Biochemist: The target is SWR1-complex protein 7 (SWC7) from Kluyveromyces lactis: MSTQNDSIALLLLQITLYHQQELAHADSSLSLDELLVEPIVDNTVVEKFTSHSMVQIYAPELAPLNIRSIKGLISDLFTNTNIQEPKNLITLANHYYSERLNYLQEEKIPELIQQMKDEYRKLAE

The starting antibody Fv, numbered sequentially along each chain, is: VH: EVQLVESGGGLVQPGGSLRLSCAASGFTFSSYSMNWVRQAPGKGLEWVSYISSSGDYIYYADSVKGRFTISRDNAKNSLSLQMNSLRDEDTAVYYCARESTSVTGWLHTYYGMDVWGQGTTVTVSS VL: DIQMTQSPSSVSASVGDRVTITCRASQGIRSWLAWYQQKPGKAPKFLIYKASSLQSGVPSRFSGSGSGTDFTLTISSLQPEDFATYYCQQANSFPYTFGGGTKVEIK

The predicted pose of the binder on its target:
């Protein structure tokens, strides 16, 4: 999986999860536990996601997506993400956070350290 | 020091308008949700309105819905309350208050209002 | 809306007394209850969050307990600076609602 796809997936999950919390806080008839499994996706989620700078810069093909397509992306995350815990917005978010953290620790930071060493060597020449 | 300072209170006739402001300092204002709470003379506390840190979520008490508009300017560290169609029962000291939250995992937990301003007095004369 | 019923509405007490204030929610609010202290002419001061957690700087003579619908604020040994009005507030859902207040007065 692309590390940008993991970051974009995490962004969508964070926006969606926060939205559920605000809805449940604003309406005591809504159960957050139920919303974490079957989230309400409305234009607030769509606008926050598609207008986000990460989407505009790293996934511009997602910026024109409508509400049906965004619901589809969220459904795909529930269907296609392989985790051992029961799937909900929190366990999915933990998965993509851990994947991103592992990439940074094991691959990207060592790569950036080496690039910095190479650039300092060039400047010293 | 964390500080909130309200201003804009005054005397106004019924049906009039008033705009309250709250200046925030000593903390990252854009990271906190904010509230307006009022207290009528000799009475208890009444929650008026809430605005999320980004401004995307706004809620009002039924008693002010459609008449009051909460807003924030994160670049200026300011919170505002536009009050229209004022009534006698809107007479109160108005406080701005910072929401105290924590995040455990991805869940926001709302604790209450940990920082309050000194209040500004609105008097609606009948 | 969640109604918060606070009792008593006032209590007369002496320095050193144990004071207990109760707050009841009309429906379950888990542990999302805050307590505030307010002195005349001043803004409320945040005392307790999550029903039982003391805000930084609050003296240990204050304690909170309860969950669900029934909550208690206790001042174990009343001090002169504790004469004030106390409010509970549910933070479970909007609209936020406060109890009617309990005035703690010198006897």
């Amino acid at each position: 999986m692309s590390t940008q796809n993991d970051s974009i997936a995490l962004l969508l999950l964070q926006i969606t999860l926060y939205h559920q919390q605000e809805l449940a806080h604003a309406d005591s008839s809504l159960s957050l536990d139920e919303l974490l499994v079957e989230p309400i996706v409305d234009n607030t989620v769509v606008e926050k996601f598609t207008s986000h700078s990460m989407v505009q810069i790293y996934a511009p093909e997602l910026a024109p997506l409508n509400i049906r397509s965004i619901k589809g992306l969220i459904s795909d995350l529930f269907t296609n993400t392989n985790i051992q815990e029961p799937k909900n917005l929190i366990t999915l978010a933990n998965h993509y956070y851990s994947e991103r953290l592992n990439y940074l620790q094991e691959e990207k930071i060592p790569e950036l350290i080496q690039q910095m060493k190479d650039e300092y060597r060039k400047l010293a020449e | 020091e964390v500080q909130l300072v309200e201003s804009g209170g005054g005397l106004v006739q019924p049906g009039g308008s008033l705009r309250l402001s709250c200046a925030a300092s000593g903390f990252t204002f854009s990271s906190y949700s904010m509230n307006w709470v009022r207290q009528a003379p000799g009475k208890g506390l009444e929650w008026v309105s809430y605005i999320s840190s980004s401004g995307d979520y706004i809620y009002y008490a039924d008693s002010v819905k459609g008449r009051f508009t909460i807003s924030r300017d994160n670049a200026k560290n300011s919170l505002s309350l536009q009050m229209n169609s004022l009534r006698d029962e809107d007479t109160a000291v108005y406080y701005c208050a910072r929401e105290s939250t924590s995040v455990t995992g991805w869940l926001h937990t709302y604790y209450g209002m940990d920082v309050w301003g000194q209040g500004t007095t609105v008097t609606v004369s009948s | 809306d969640i109604q918060m019923t606070q009792s008593p509405s006032s209590v007369s007490a002496s320095v050193g007394d144990r004071v207990t204030i109760t707050c009841r929610a009309s429906q379950g609010i888990r542990s999302w209850l805050a307590w505030y202290q307010q002195k005349p002419g001043k803004a409320p001061k945040f005392l307790i969050y999550k029903a039982s957690s003391l805000q930084s700087g609050v003296p240990s003579r204050f304690s909170g307990s309860g969950s669900g619908t029934d909550f208690t604020l206790t001042i174990s040994s009343l001090q002169p600076e504790d004469f004030a009005t106390y409010y509970c507030q549910q933070a479970n859902s909007f609209p936020y609602t406060f109890g009617g207040g309990t005035k703690v007065e010198i006897k």

Structural biologist: Every structure and binding outcome here is computed rather than measured.

Biochemist: What would you expect VH L107Y and Y110L, with VL F94Y, to do to binding, if anything?

Structural biologist: Weaken it greatly, by prediction. In the starting design, our reference, VH Leu107 in CDR-H3 rests against target Gln21 and Ile90, VH Tyr110 hydrogen-bonds to target Glu22, and VL Phe94 lies against target His25 and Ala26. The mutant cannot be placed reliably on the target, so no single replacement can be blamed.

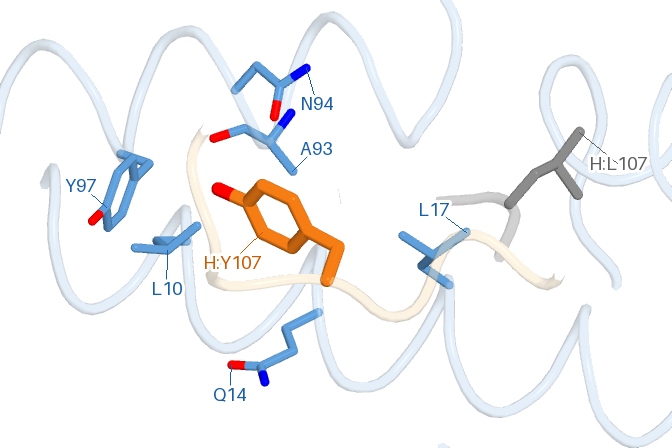
VH L107Y with the old binder overlaid on the new pose, showing the old side chain in gray, the new in orange, and target Leu10, Gln14, Leu17, Ala93, Asn94 and Tyr97 in blue. The close-ups each come from a single predicted structure, whose polar contacts are dashed; the text counts only contacts that most of the models share.

Biochemist: Is the mutant with VH Y50R and W106L a stronger or weaker binder than the reference?

Structural biologist: Neither; it is predicted to be about on par, so the reference stays. VH Trp106 covers a largely hydrophobic target patch including Leu10, Leu17, Ile90, Ala93 and Tyr97, and hydrogen-bonds to target Asn94. Leucine covers less and loses that bond. However, VH Arg50 forms a salt bridge with target Glu22, which the tyrosine only grazes, so a gain may offset a loss.

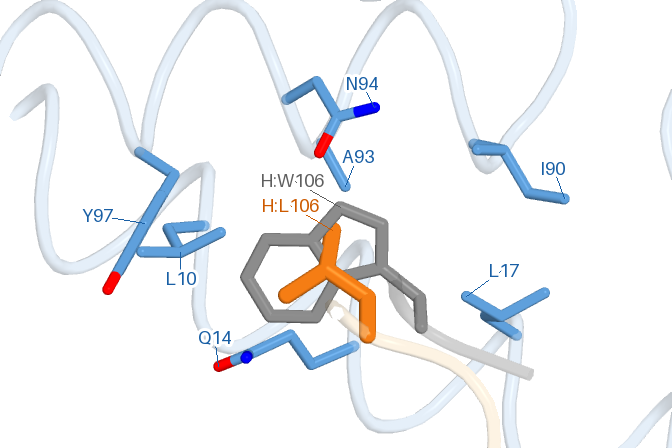
VH W106L with target Leu10, Leu17, Ile90, Ala93, Asn94 and Tyr97.

Biochemist: Should I expect VH T109Y with VL S93R and F94Y to boost binding?

Structural biologist: Yes, a boost is predicted, and this becomes the reference. In CDR-L3, Tyr94 keeps the phenylalanine's contacts while its hydroxyl allows a hydrogen bond to target Glu22. VL Arg93 lies against target His25 and Ser28, which serine scarcely reaches. VH residue 109 makes no lasting contact either way, so the VL pair probably explains the gain.

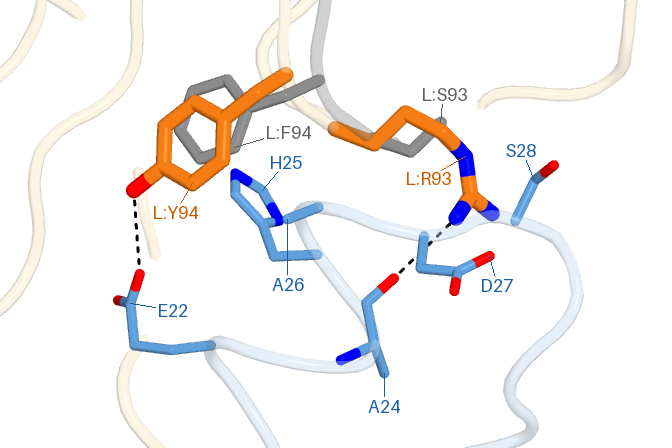
VL F94Y and S93R with target Glu22, His25, Ala26 and Ser28.

Biochemist: How would you expect VH D56Y, W106G and H108N to affect binding?

Structural biologist: They are predicted to weaken it severely. The mutant removes the VH Asp56 salt bridge to target Lys48, the VH Trp106 ring on the hydrophobic patch, and the VH His108 ring against target Tyr18. No dependable binding arrangement emerges, and the three effects cannot be separated.

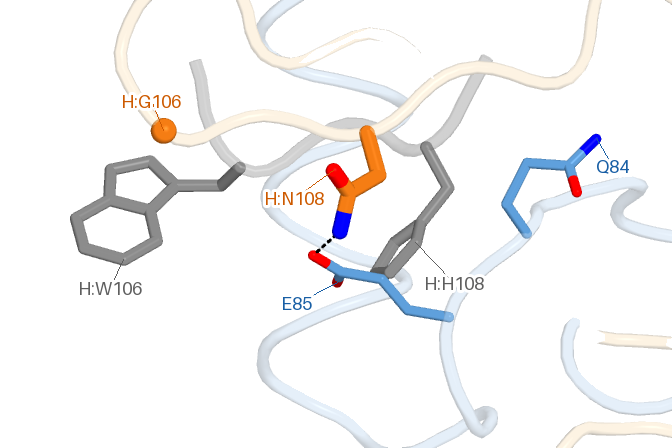
VH W106G and H108N, with the old binder overlaid on the new pose, and target Gln84 and Glu85.

Biochemist: Does VH W106Y with VL R93A make a stronger or weaker binder?

Structural biologist: Much weaker, as modelled. VH Tyr106 still sits on the patch, but loses target Leu10 and Tyr97 and the hydrogen bond to Asn94. VL Ala93 hardly reaches target His25 and Ser28, and nearby VL Asn92 and Tyr94 lose their bonds to target His25 and Glu22, respectively. Both regions appear to suffer.

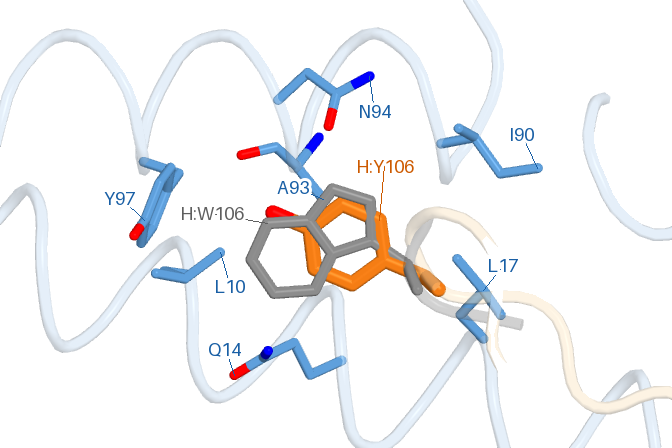
VH W106Y with target Leu10, Gln14, Leu17, Ala93, Asn94 and Tyr97.

Biochemist: Would VH S54D, G55S and Y109T improve binding?

Structural biologist: Yes, a slight improvement is expected, and all three carry forward. In CDR-H2, Asp54 forms a salt bridge with target Lys48, where serine has no stable contact. A second carboxylate beside that lysine, joining VH Asp56, plausibly helps. VH positions 55 and 109 have no persistent target contact before or after.

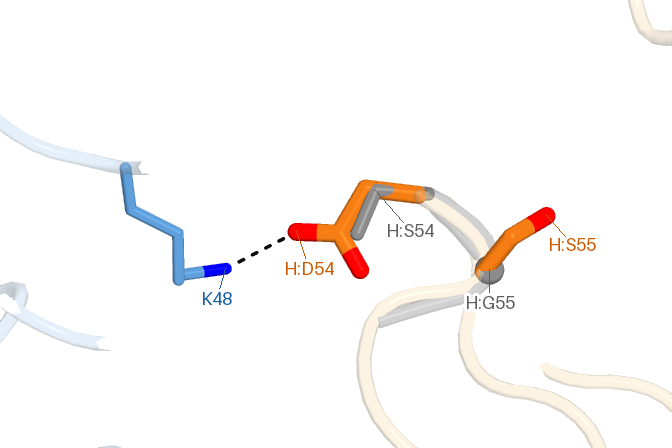
VH S54D and G55S with target Lys48.

Biochemist: What should VH S33N, S102K and T109E do to binding strength?

Structural biologist: Probably raise it slightly, the prediction says, making this the reference. VH Asn33 in CDR-H1 just brushes target Tyr18, and the other two make no lasting contact. Elsewhere, VL Tyr96 gains a hydrogen bond and packing with target His25, while two other packing contacts slip. The contacts offer no clear explanation.

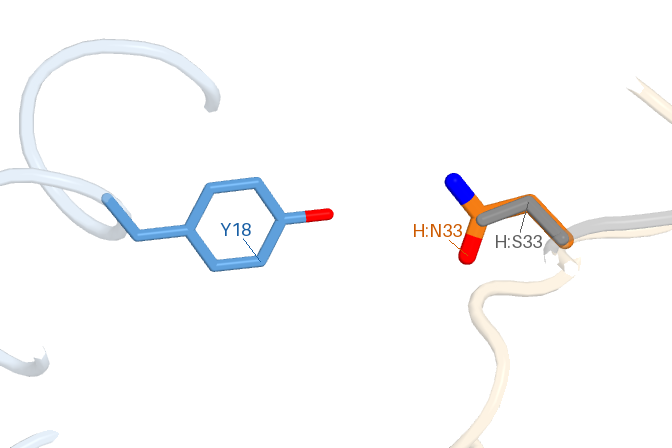
VH S33N with target Tyr18.

Biochemist: Is VH Y57W and K102S, with VL N92Y, stronger or weaker than the reference?

Structural biologist: Far weaker, by prediction. VH Tyr57 fits against target Tyr18, His19, Glu22 and Thr44, and hydrogen-bonds to His19. The bulkier tryptophan picks up target Leu23 but loses Tyr18, Thr44 and that bond, making it the leading suspect. VL Tyr92 keeps the backbone bond to target His25, though VL Tyr96 loses its packing there.

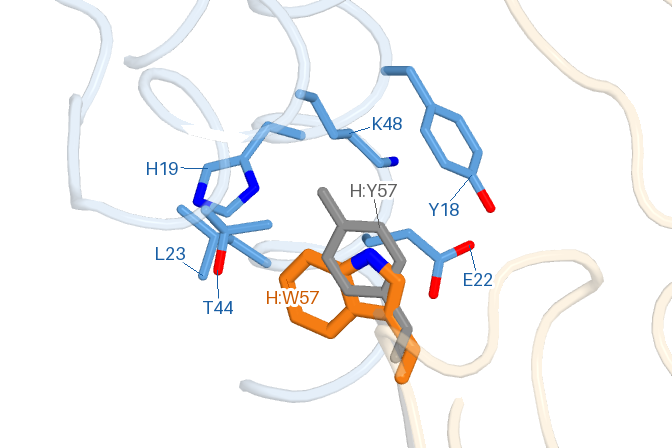
VH Y57W with target Tyr18, His19, Glu22, Leu23, Thr44 and Lys48.

Biochemist: Should I expect a boost from VH K102S with VL A91Y?

Structural biologist: No, expect a decline. VL Tyr91 gains a backbone hydrogen bond to target His25, which alanine only skims, and VH residue 102 stays out of steady contact. Those contacts do not explain the decline, though a large ring might strain CDR-L3.

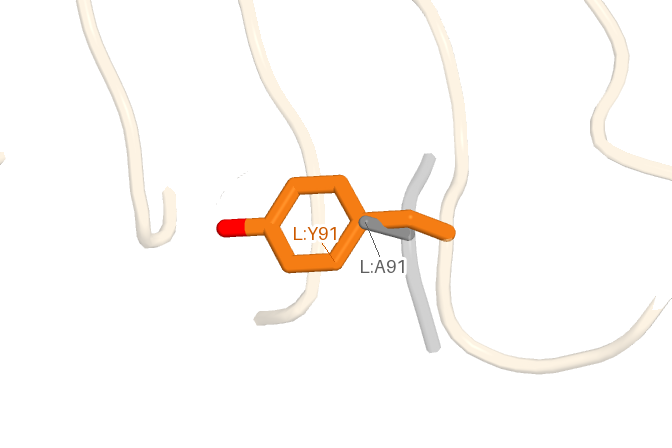
VL A91Y, with no target residue near enough to draw.

Biochemist: What effect would you expect from VH S55K and G105D with VL N92Y?

Structural biologist: Weaker binding is the prediction. VH Lys55 finds no stable partner, and VH Asp105 brings a charge to the edge of hydrophobic target Ile90, perhaps also restricting a loop that glycine leaves flexible. VL Tyr92 again keeps its backbone bond, but VL Tyr96 loses its hydrogen bond to target His25.

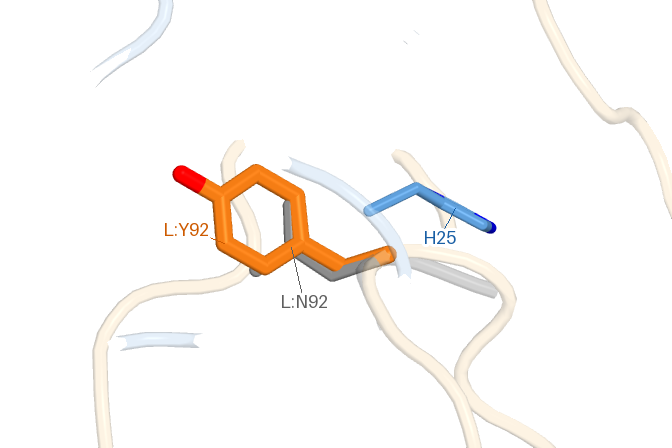
VL N92Y with target His25.

Biochemist: With just VH S55K and K102S, is the mutant stronger or weaker?

Structural biologist: Neither; it is modelled as about level, and the reference stands. Neither position engages the target steadily, before or after. This suggests that the two preceding declines come from the accompanying replacements: VL A91Y in one, and VH G105D, VL N92Y or both in the other.

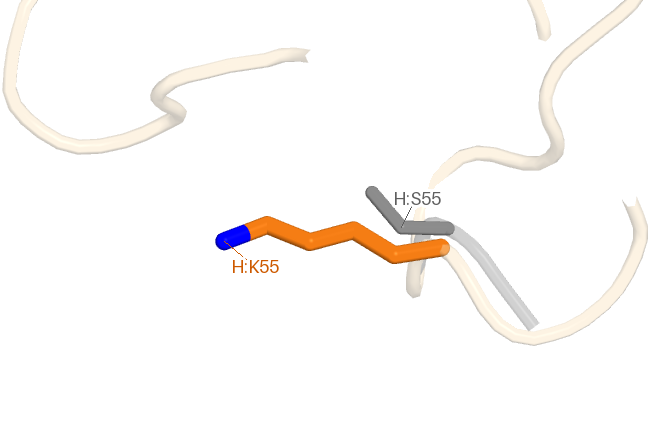
VH S55K, with no target residue near enough to draw.

Biochemist: Are VH S52N and E99D with VL A91S likely to boost binding?

Structural biologist: Yes, a gain is predicted, and this becomes the reference. VH Asn52 reaches target Tyr18 with a hydrogen bond that the shorter serine lacks. VL Ser91 makes a backbone bond to target His25, as tyrosine does there, but without the bulk. VH Tyr59 also gains a bond to target Glu22, while some packing on His25 is lost. VH Asp99 has no lasting contact. The added polar bonds may share the credit.

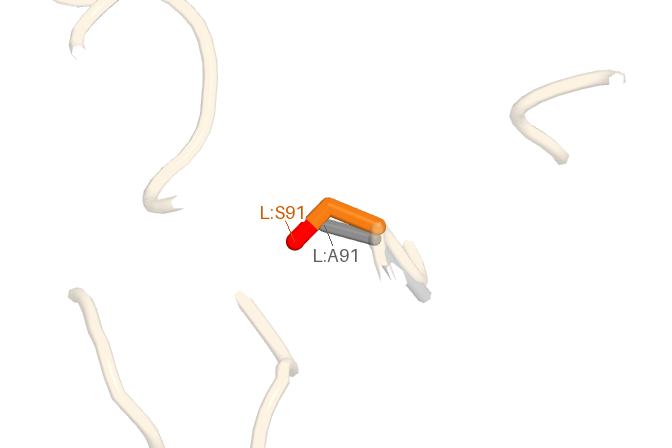
VL A91S, with no target residue near enough to draw.

Biochemist: What would VH K102S and H108Q do to binding, if anything?

Structural biologist: Probably nothing, by prediction, so the reference is unchanged. VH Gln108 preserves histidine's packing against target Tyr18 and its backbone bond to target Gln21, and adds packing on Gln21. Either polar side chain seems to serve.

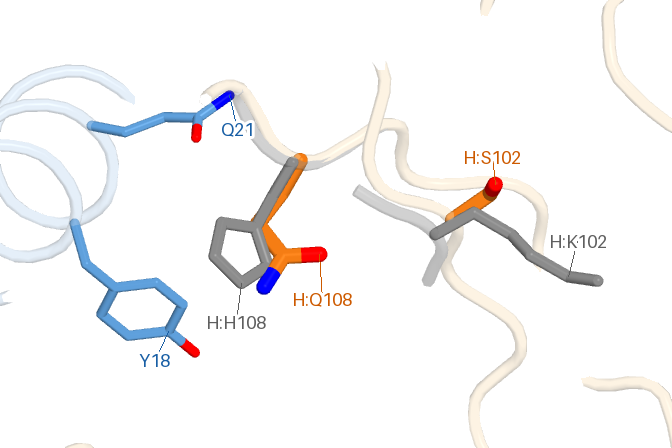
VH H108Q and K102S with target Tyr18 and Gln21.

Biochemist: Is VH Y57F and W106M, with VL R93S, a stronger or weaker binder?

Structural biologist: Far weaker, as computed. Lacking the hydroxyl, VH Phe57 loses the bond to target His19 and contact with Thr44. VH Met106 retains much of the patch but loses target Leu17 and the Asn94 bond. VL Ser93 gives up target Ser28, and the VH Asp54 salt bridge disappears too. Several modest losses seem to add up.

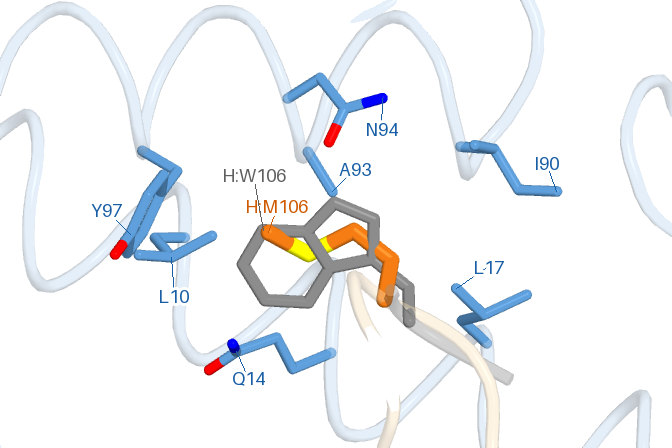
VH W106M with target Leu10, Leu17, Ala93, Asn94 and Tyr97.

Biochemist: Should I expect VH W106V with VL Y96T to boost binding?

Structural biologist: No, a decline is predicted. The small VH Val106 loses target Leu10 and the bond to Asn94, and VL Thr96 lacks tyrosine's bond to target His25. VL Tyr94 also loses its bond to target Glu22. New contacts elsewhere apparently do not compensate.

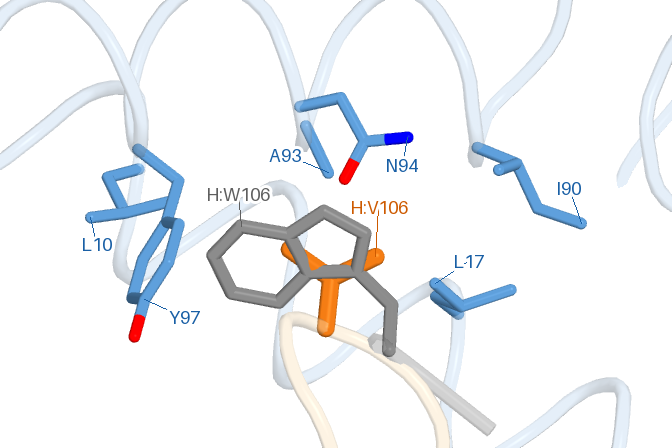
VH W106V with target Leu10, Leu17, Ile90, Ala93, Asn94 and Tyr97.

Biochemist: Which design comes out best overall?

Structural biologist: The one carrying VH S33N, S52N, S54D, G55S, E99D, S102K and T109E, with VL A91S, S93R and F94Y. It is predicted to bind far better than the start, with a confidently modelled interface: VH: EVQLVESGGGLVQPGGSLRLSCAASGFTFSSYNMNWVRQAPGKGLEWVSYINSDSDYIYYADSVKGRFTISRDNAKNSLSLQMNSLRDEDTAVYYCARDSTKVTGWLHEYYGMDVWGQGTTVTVSS VL: DIQMTQSPSSVSASVGDRVTITCRASQGIRSWLAWYQQKPGKAPKFLIYKASSLQSGVPSRFSGSGSGTDFTLTISSLQPEDFATYYCQQSNRYPYTFGGGTKVEIK

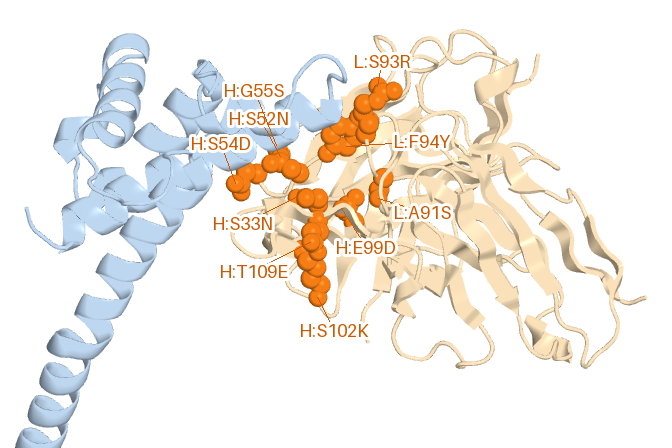
The final complex, with the target in pale blue, the binder in pale orange, and side chains that differ from the start as orange spheres.

Biochemist: So what does this target want from a binder?

Structural biologist: The predictions favor tryptophan at VH 106, spanning the hydrophobic patch while bonding to target Asn94, and tyrosine at VH 57, bonding to target His19. They favor hydrogen-bond donors around target Glu22, here tyrosines at VH 59, VH 110 and VL 94, and aspartates at VH 54 and 56 beside target Lys48. Target Tyr18 suits asparagine at VH 52 and histidine or glutamine at VH 108. Target His25 is held by the CDR-L3 backbone and VL Tyr96, with a small residue at VL 91 and arginine at VL 93 reaching target Ser28.

They disfavor bulky rings at VL 91 and 92, tryptophan or phenylalanine at VH 57, and smaller residues at VH 106, although leucine there breaks even alongside VH Arg50. Because every mutant combines replacements, each of these preferences remains an inference.